The target is a DksA C4-type domain-containing protein.

Target sequence: MLKDSIAQADKARLEWMLQQVEDHVARLREERSRLAPDSLEWGWVDEALFEARSLRRNLRTALRMAGSLFECERCGAIHNPEWVAAYGLRCDAECDGRLREVEV

Starting antibody Fv, numbered sequentially along each chain: VH: QVQLVESGGGSVQPGRSLRLSCEASGFIFRLNAMHWVRQPPGKGLEWVSSINVLGDTTAYADSVKGRFTISRDNARNSLYLQMNSLRLEDTAFYYCAKLPANAESGENGEDYWGQGTLVTVSS VL: QSVLTQPPSASGTPGQRVTISCSGSSSNIGKNPVYWYQQLPGTAPKLLIYRNDKRPSGVPDRFSGSRSGTSASLAISGLRSEDEADYYCAALDSSLNLGWVFGTGTKVTVL

Co-folded model of the target and the binder:
């Protein structure tokens, strides 16, 4: 059962994760700048940088919503900020309900 | 272990009121939408009412709108059904339930039912 | 008000396959997953199938479900005497937030 796992990552943990990703983005940018643009290694680093920036964006969204839960207006399912960061304010592939922030 | 225990059923004359209670344990009540489902003796299941986690969204079957009011007290893990202007056709077992959500909810679909409380409306 | 239509009864001998249809509308089965319940005499309903075709832990694989369009079906293969019960389909109805509809119920008899 996922009862206690519905609890959100706290703000401090999300901030720590964001700092780790910020450091990783910075390192990848510096590494890419040292590689020849036509090298295989440049391409691998560039792909990693794209993925790291995507994660950074999602973490920033989750921090804006830290401490909240989200309820599907259609079916009543509860989602955490991590879900919202990954998939937006939508419930599930099998449910077209929108999520509404709730204070619980 | 999950439990939902209904109480407050009984026999009343048409036009009277009853209030049903349901006490929950074994799951995080405040994070689950809750429902009342009824079953007249020897007949099928009928959804009656639902309430969201905060209690600010409610839904009712047409047959009970305006007469029944669902509510919850999250601090007491309790669900209620106020039934006013009772009619003969309201005679049924009333189940407190947590019905599944459309979102996938782990390995075992999550729903919970009480054993029901009998409401008899007769003159 | 919406209702999901089921046949009132179905029967089979032990070992046979029995199917139960459930007919709804575009606002319920057409948009929402279907759930199936078994109700043994004198007991609360028990969830057999969730989200169209998935079984909770402890439900034998001889129970299966499907959904197509605005209809759904429950199949019981290898019918056993303990399967004699009432069966209900259910779904959310998108005309209401948190609104549910149940099927009319099917009594399964094992001959």
């Amino acid at each position: 059962m996922l009862k206690d796992s519905i609890a959100q990552a706290d703000k401090a943990r999300l901030e720590w994760m964001l700092q780790q990703v910020e450091d990783h983005v910075a390192r990848l940018r510096e590494e890419r700048s040292r590689l020849a643009p036509d090298s295989l290694e440049w391409g691998w680093v560039d792909e990693a940088l794209f993925e790291a920036r995507s994660l950074r964006r999602n973490l920033r969204t989750a921090l804006r919503m830290a401490g909240s839960l989200f309820e599907c207006e259609r079916c009543g399912a509860i989602h955490n900020p991590e879900w919202v960061a990954a998939y937006g304010l939508r419930c599930d592939a099998e449910c077209d309900g929108r999520l509404r922030e709730v204070e619980v | 272990q999950v439990q939902l225990v209904e109480s407050g059923g009984g026999s009343v004359q048409p036009g009277r009121s009853l209030r049903l209670s349901c006490e929950a344990s074994g799951f995080i009540f405040r994070l689950n939408a809750m429902h009342w489902v009824r079953q007249p003796p020897g007949k099928g299941l009928e959804w009656v009412s639902s309430i969201n986690v905060l209690g600010d969204t409610t839904a009712y079957a047409d047959s009970v709108k305006g007469r029944f009011t669902i509510s919850r007290d999250n601090a007491r893990n309790s669900l209620y059904l106020q039934m006013n202007s009772l009619r003969l056709e309201d005679t049924a077992f009333y189940y407190c339930a947590k019905l599944p959500a459309n979102a996938e909810s782990g390995e075992n679909g999550e729903d919970y039912w009480g054993q029901g409380t009998l409401v008899t409306v007769s003159s | 008000q919406s209702v999901l239509t089921q046949p009132p009864s179905a029967s089979g001998t032990p070992g046979q396959r029995v199917t139960i249809s459930c007919s709804g509308s575009s606002s319920n089965i057409g948009k929402n997953p279907v759930y199936w319940y078994q109700q043994l005499p004198g007991t609360a309903p028990k969830l057999l199938i969730y989200r169209n075709d998935k079984r909770p832990s402890g439900v034998p694989d001889r129970f299966s479900g499907s959904r197509s369009g605005t209809s759904a079906s429950l199949a019981i293969s290898g019918l056993r005497s303990e399967d004699e019960a009432d069966y209900y389909c259910a779904a959310l109805d998108s005309s209401l937030n948190l609104g549910w509809v149940f099927g009319t119920g099917t009594k399964v008899t094992v001959l």

Every structure and binding effect here is a computed prediction, and none has been measured.

What does changing heavy-chain Asn52 to Tyr do? This CDR-H2 residue has no reliable contacts, because the starting design has no confident pose. The modelled interface deteriorates. The variant cannot be placed with confidence either, so the reason is unclear.

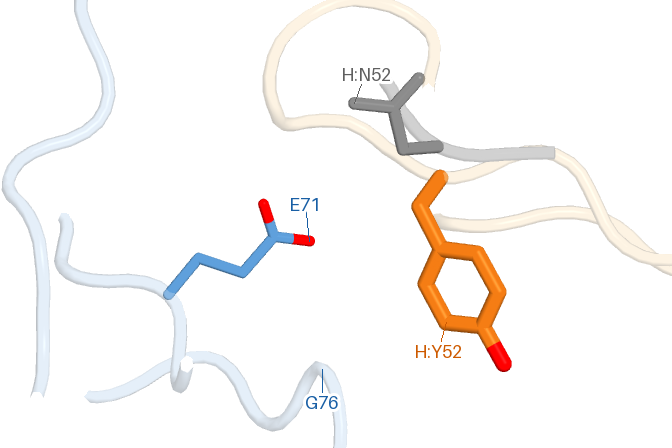
Heavy-chain Asn52 to Tyr near target Glu71 and Gly76, with the old side chain gray, the new one orange and target residues blue. These views use one predicted model apiece and draw its polar contacts as dashes; the text follows the consensus of the predictions, so the two can differ.

How about heavy-chain Gly26 to Pro in CDR-H1, with light-chain Asn97 to Arg and Leu98 to Val in CDR-L3? None has a known partner on the target. Again the modelled interface deteriorates, and the pose stays uncertain.

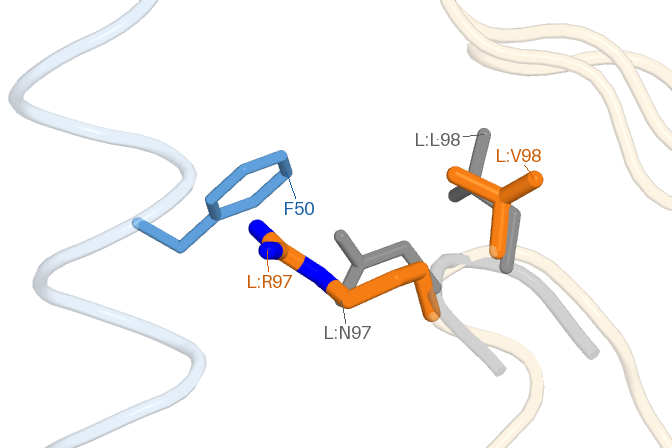
Light-chain Asn97 to Arg and Leu98 to Val, with target Phe50.

What happens with heavy-chain Ala103 to Pro, in the still unplaced CDR-H3? The modelled interface is essentially unchanged. Proline restricts the backbone, but no settled pose emerges and the parent stays.

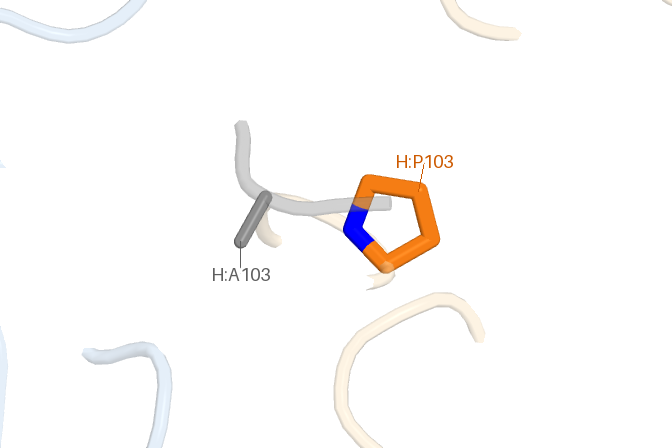
Heavy-chain Ala103 to Pro, with no target residue close enough to draw.

What follows from heavy-chain Arg30 to Tyr, Asn52 to Leu and Val53 to Ile, whose contacts are likewise unknown? With this more hydrophobic CDR-H1 and CDR-H2, the modelled interface deteriorates. There is still no dependable pose to explain why.

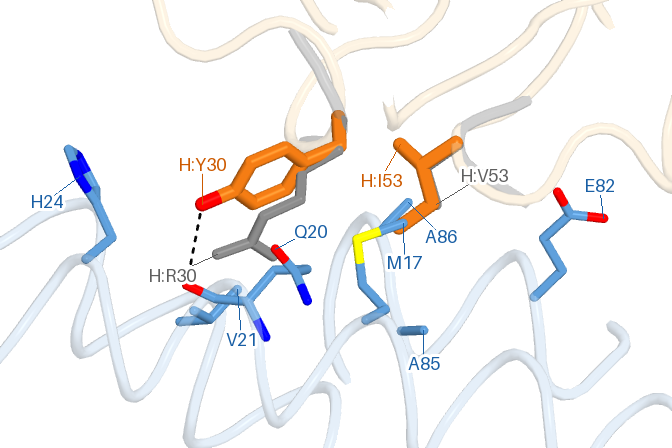
Heavy-chain Arg30 to Tyr and Val53 to Ile, with target residues including Met17, Gln20, Val21 and His24.

Does heavy-chain Glu110 to Asp, at another unplaced CDR-H3 position, matter? The modelled interface stays about the same. The shorter side chain keeps its negative charge, the pose remains unresolved, and the starting design is still the parent.

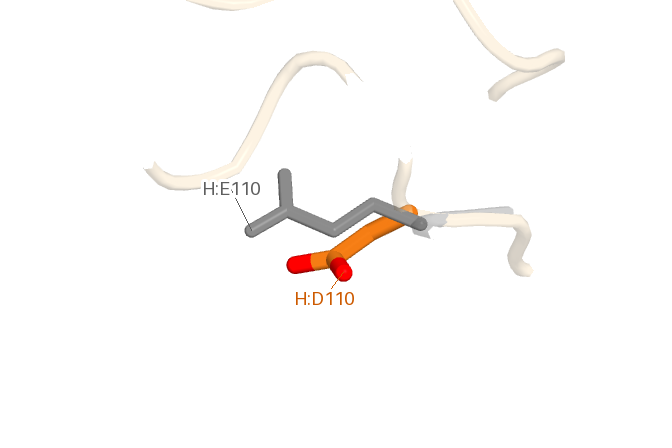
Heavy-chain Glu110 to Asp, with no target residue in drawing range.

What about heavy-chain Ile28 to Phe, Arg30 to Leu and Asn52 to Ser, plus light-chain Leu92 to Tyr? None of the old residues has established contacts. The modelled interface improves greatly, and this trial becomes the parent.

A confident pose appears. Heavy-chain Phe28 packs against the target's helical Gln20, Val21 and Leu55, and Leu30 against its Met17, while Ser52 grazes its Glu71 and Arg100. Light-chain Tyr92 rests on target Arg74 and Cys75 and hydrogen-bonds to the Cys75 backbone. Covering greasy helix surface while gripping a loop plausibly fixes the orientation, though no substitution can take sole credit.

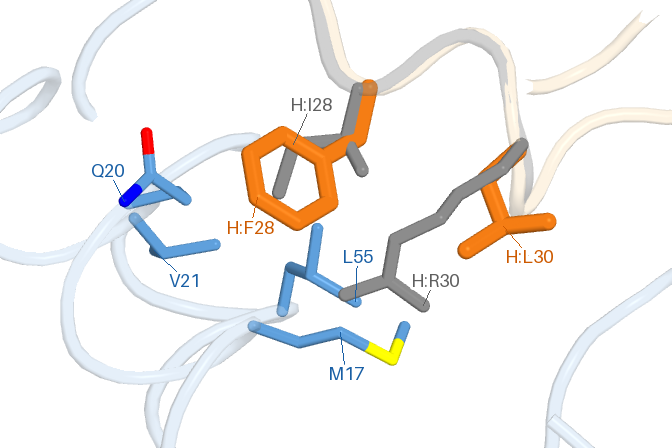
Heavy-chain Ile28 to Phe and Arg30 to Leu, with target Met17, Gln20, Val21 and Leu55.

What comes of heavy-chain Phe28 to Asn, Leu31 to Tyr and Asp56 to Ala? Phe28 sits on the helices as just described, Leu31 packs against target Met17, Leu55 and Leu69, and Asp56 forms a salt bridge with target Arg100. The modelled interface deteriorates sharply, and the confident pose is lost. Giving up aromatic packing and a charge pair together is probably costly, and tyrosine may crowd the leucine's site.

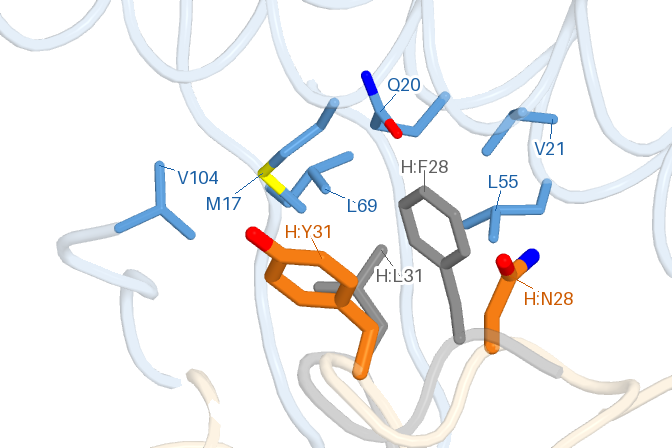
Heavy-chain Phe28 to Asn and Leu31 to Tyr, with target residues including Met17, Val21, Leu55 and Leu69.

What does light-chain Ser57 to Arg do? This CDR-L2 serine lies against target Glu47 and hydrogen-bonds to it through the backbone. The modelled interface improves, giving a new parent. Arg57 forms a salt bridge with target Asp46, and heavy-chain Asn32 gains a hydrogen bond to target Glu51. A long, positive side chain appears to suit this acidic helix.

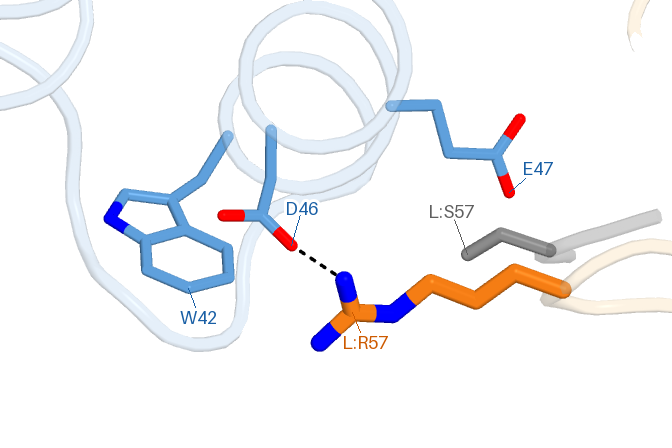
Light-chain Ser57 to Arg, with target Trp42, Asp46 and Glu47.

How does the design take heavy-chain Gly26 to Gln and Ala33 to Asn, with light-chain Pro33 to Arg and Asp93 to Trp? Gly26 brushes target His24, Leu28 and Ala48, and Ala33 brushes Glu71 and Gly76. Pro33 packs against target Glu94, and Asp93 lightly touches Arg74. The modelled interface deteriorates badly, leaving no trustworthy pose. Every replacement is larger, so crowding is possible, but no culprit can be singled out.

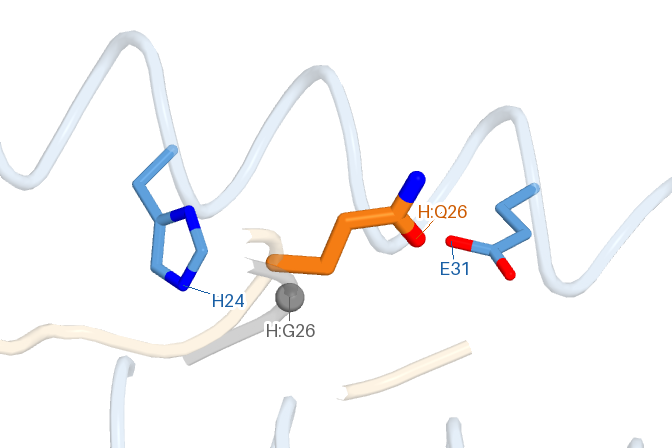
Heavy-chain Gly26 to Gln, with target His24 and Glu31.

What about heavy-chain Leu54 to Met, Glu104 to Ile and Ser105 to Val? Leu54 packs against target Val102, Glu104 skims target Asp92, and Ser105 has no steady partner. The modelled interface deteriorates.

Met54 reaches target Val102 and Glu103, Ile104 meets Glu94, and Val105 meets Trp83, with both CDR-H3 residues making backbone hydrogen bonds to Asp92. However, heavy-chain Tyr112 loses its hydrogen bond to target Glu51, and light-chain Ser94 loses those to Arg74 and Asp96. These distant losses may outweigh the local gains.

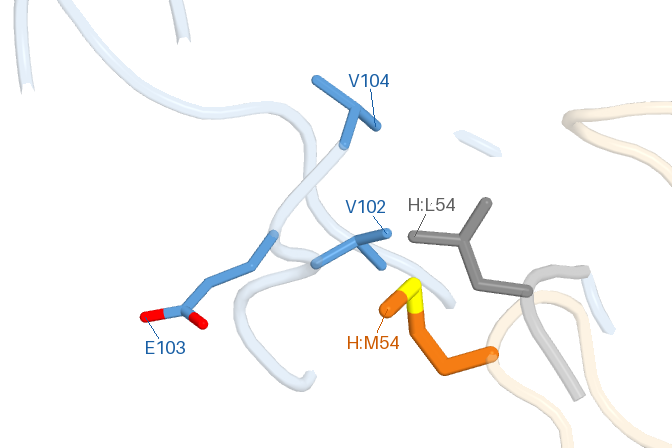
Heavy-chain Leu54 to Met, with target Val102, Glu103 and Val104.

And heavy-chain Leu54 to Asn alone, at the same contact with target Val102? Here the modelled interface deteriorates too. Asn54 only grazes target Glu103, and among other changes, heavy-chain Asn32 and Lys98 let go of target Glu51. A short polar group is probably a poor partner for the target's valine-containing tail.

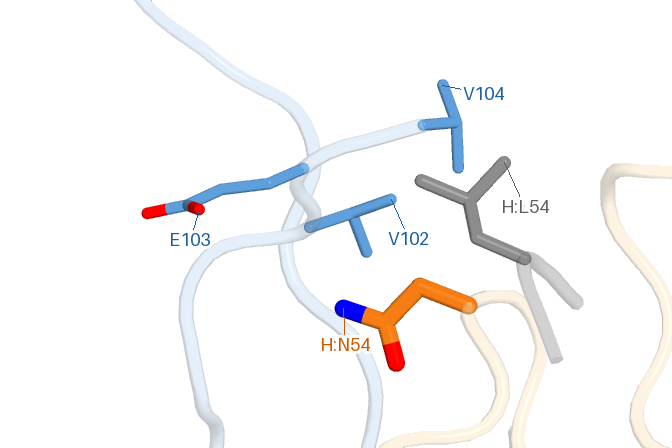
Heavy-chain Leu54 to Asn, with target Val102, Glu103 and Val104.

What if heavy-chain Leu54 to Met comes with heavy-chain Glu110 to Lys and light-chain Lys31 to Arg? Leu54 rests on target Val102, Glu110 presses against the like-charged Glu51, and Lys31 brushes Glu94, Cys95 and Asp96. The modelled interface improves, and these substitutions are carried forward.

Lys110 forms a salt bridge with target Glu47 while still packing against Glu51. Met54 covers target Val102 and Glu103, and Arg31 remains peripheral. Turning repulsion into attraction is the likeliest explanation, although the trial does not isolate it.

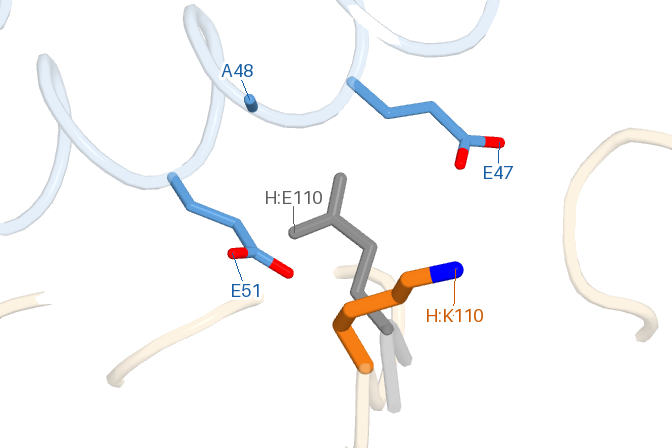
Heavy-chain Glu110 to Lys, with target Glu47, Ala48 and Glu51.

What is the effect of heavy-chain Leu30 to Arg and Leu31 to Arg, with light-chain Arg31 to Thr? Leu30 packs against target Trp16 and Met17, and Leu31 against Leu55, Leu59 and Leu69, while the light-chain arginine skims Glu94 and Asp96. The modelled interface deteriorates steeply.

The pose shifts: heavy-chain Arg30 lands on target Val104, Arg31 keeps only Leu69, and Phe28 leaves Gln20 and Val21. Light-chain Thr31 retains the same faint contacts, so the likely trouble is charge on a hydrophobic patch.

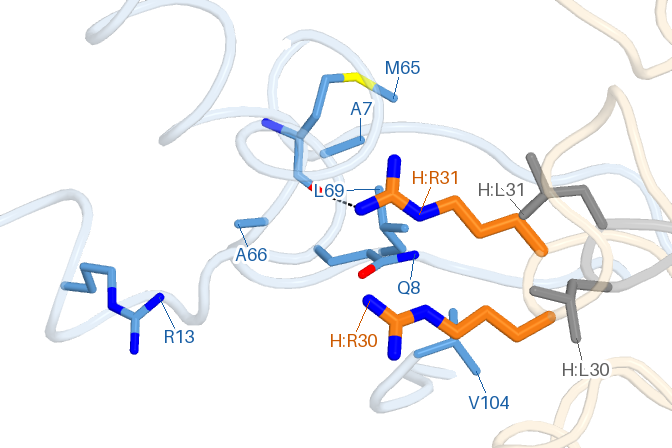
Heavy-chain Leu30 to Arg and Leu31 to Arg, with target residues including Met65, Leu69 and Val104.

How do heavy-chain Gly26 to Phe, Ser105 to Val and Gly109 to His fare? Gly26 makes a backbone hydrogen bond to target His24, Ser105 just reaches target Ser54, and Gly109 has no consistent contact. The modelled interface improves, and the variant becomes the parent.

Val105 packs against target Trp83, and heavy-chain Met54 gains target Val104. Phe26 and His109 merely graze target His24 and Glu47, respectively. The added hydrophobic packing may help, but Val105 also met Trp83 in an earlier trial that lost ground, so that contact is no guarantee.

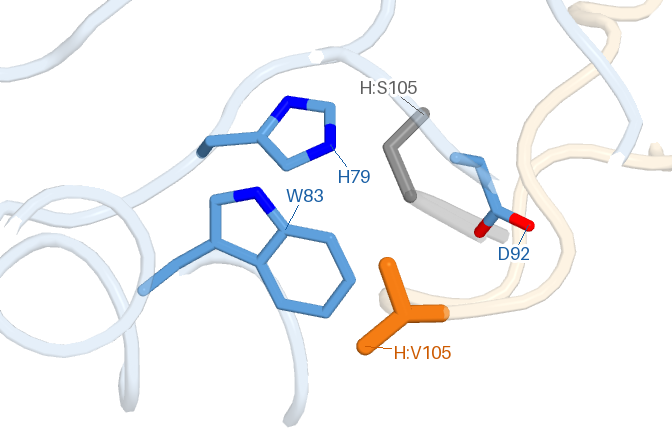
Heavy-chain Ser105 to Val, with target His79, Trp83 and Asp92.

What happens with heavy-chain Gly106 to Phe and Tyr112 to Lys, plus light-chain Asn32 to His? The Gly106 backbone hydrogen-bonds to target Ser54, Tyr112 hydrogen-bonds to Glu51, and Asn32 lightly touches Arg74 and Asp96. The modelled interface deteriorates severely, and the pose becomes uncertain. Phenylalanine may not fit where glycine hugs the helix, and lysine may not replace the tyrosine's bond despite its complementary charge.

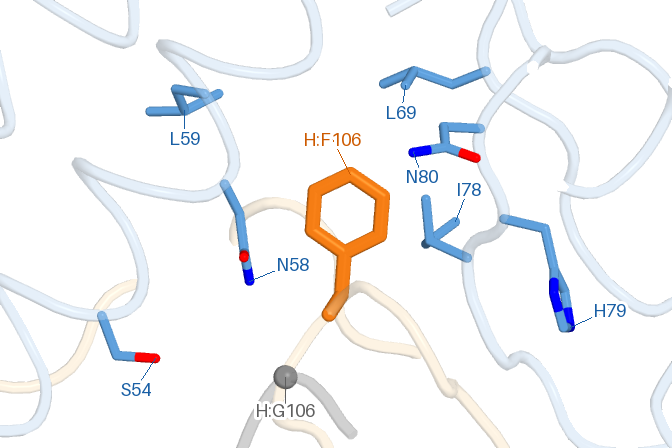
Heavy-chain Gly106 to Phe, with target residues including Ser54, Asn58, Leu59 and Ile78.

The best design overall is the parent that gained heavy-chain Phe26, Val105 and His109, with a confident modelled interface far better than the start's.

Its sequence: VH: QVQLVESGGGSVQPGRSLRLSCEASFFFFLLNAMHWVRQPPGKGLEWVSSISVMGDTTAYADSVKGRFTISRDNARNSLYLQMNSLRLEDTAFYYCAKLPANAEVGENHKDYWGQGTLVTVSS VL: QSVLTQPPSASGTPGQRVTISCSGSSSNIGRNPVYWYQQLPGTAPKLLIYRNDKRPRGVPDRFSGSRSGTSASLAISGLRSEDEADYYCAAYDSSLNLGWVFGTGTKVTVL

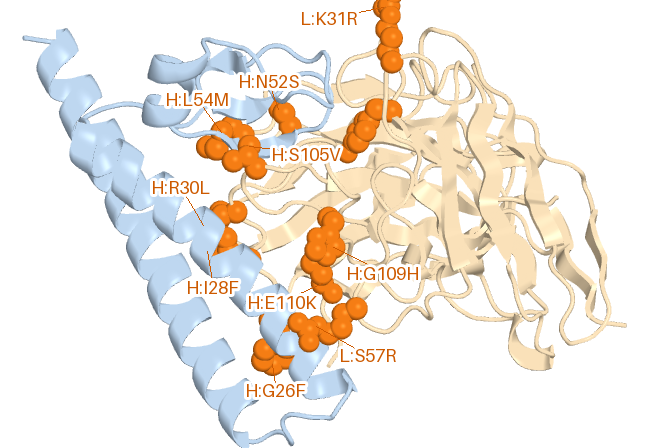
The final complex, with the target pale blue, the binder pale orange and side chains that differ from the start as orange spheres.

For this target, the predictions favor hydrophobic side chains in CDR-H1: heavy-chain Phe28, Leu30 and Leu31 cover the patch around target Trp16, Val21, Leu55, Leu59 and Leu69. They also favor a nonpolar heavy-chain residue 54 against target Val102 and Val104, and more tentatively Val105 against Trp83.

The acidic helix carrying target Asp46, Glu47 and Glu51 is best met with positive charge, from light-chain Arg57 and heavy-chain Lys98 and Lys110, alongside the hydrogen bond from heavy-chain Tyr112. Heavy-chain Ser52 and Asp56 hold target Arg100, while light-chain Tyr92, Ser94, Asn97 and Leu98 grip the target's Glu73 to Cys75 loop through packing and hydrogen bonds.

The predictions argue against charged or small polar residues on the hydrophobic patches, an acid facing target Glu51, and possibly bulk at heavy-chain Gly106. Most of these lessons come from grouped substitutions, with the most direct support for arginine at light-chain 57 and against asparagine at heavy-chain 54.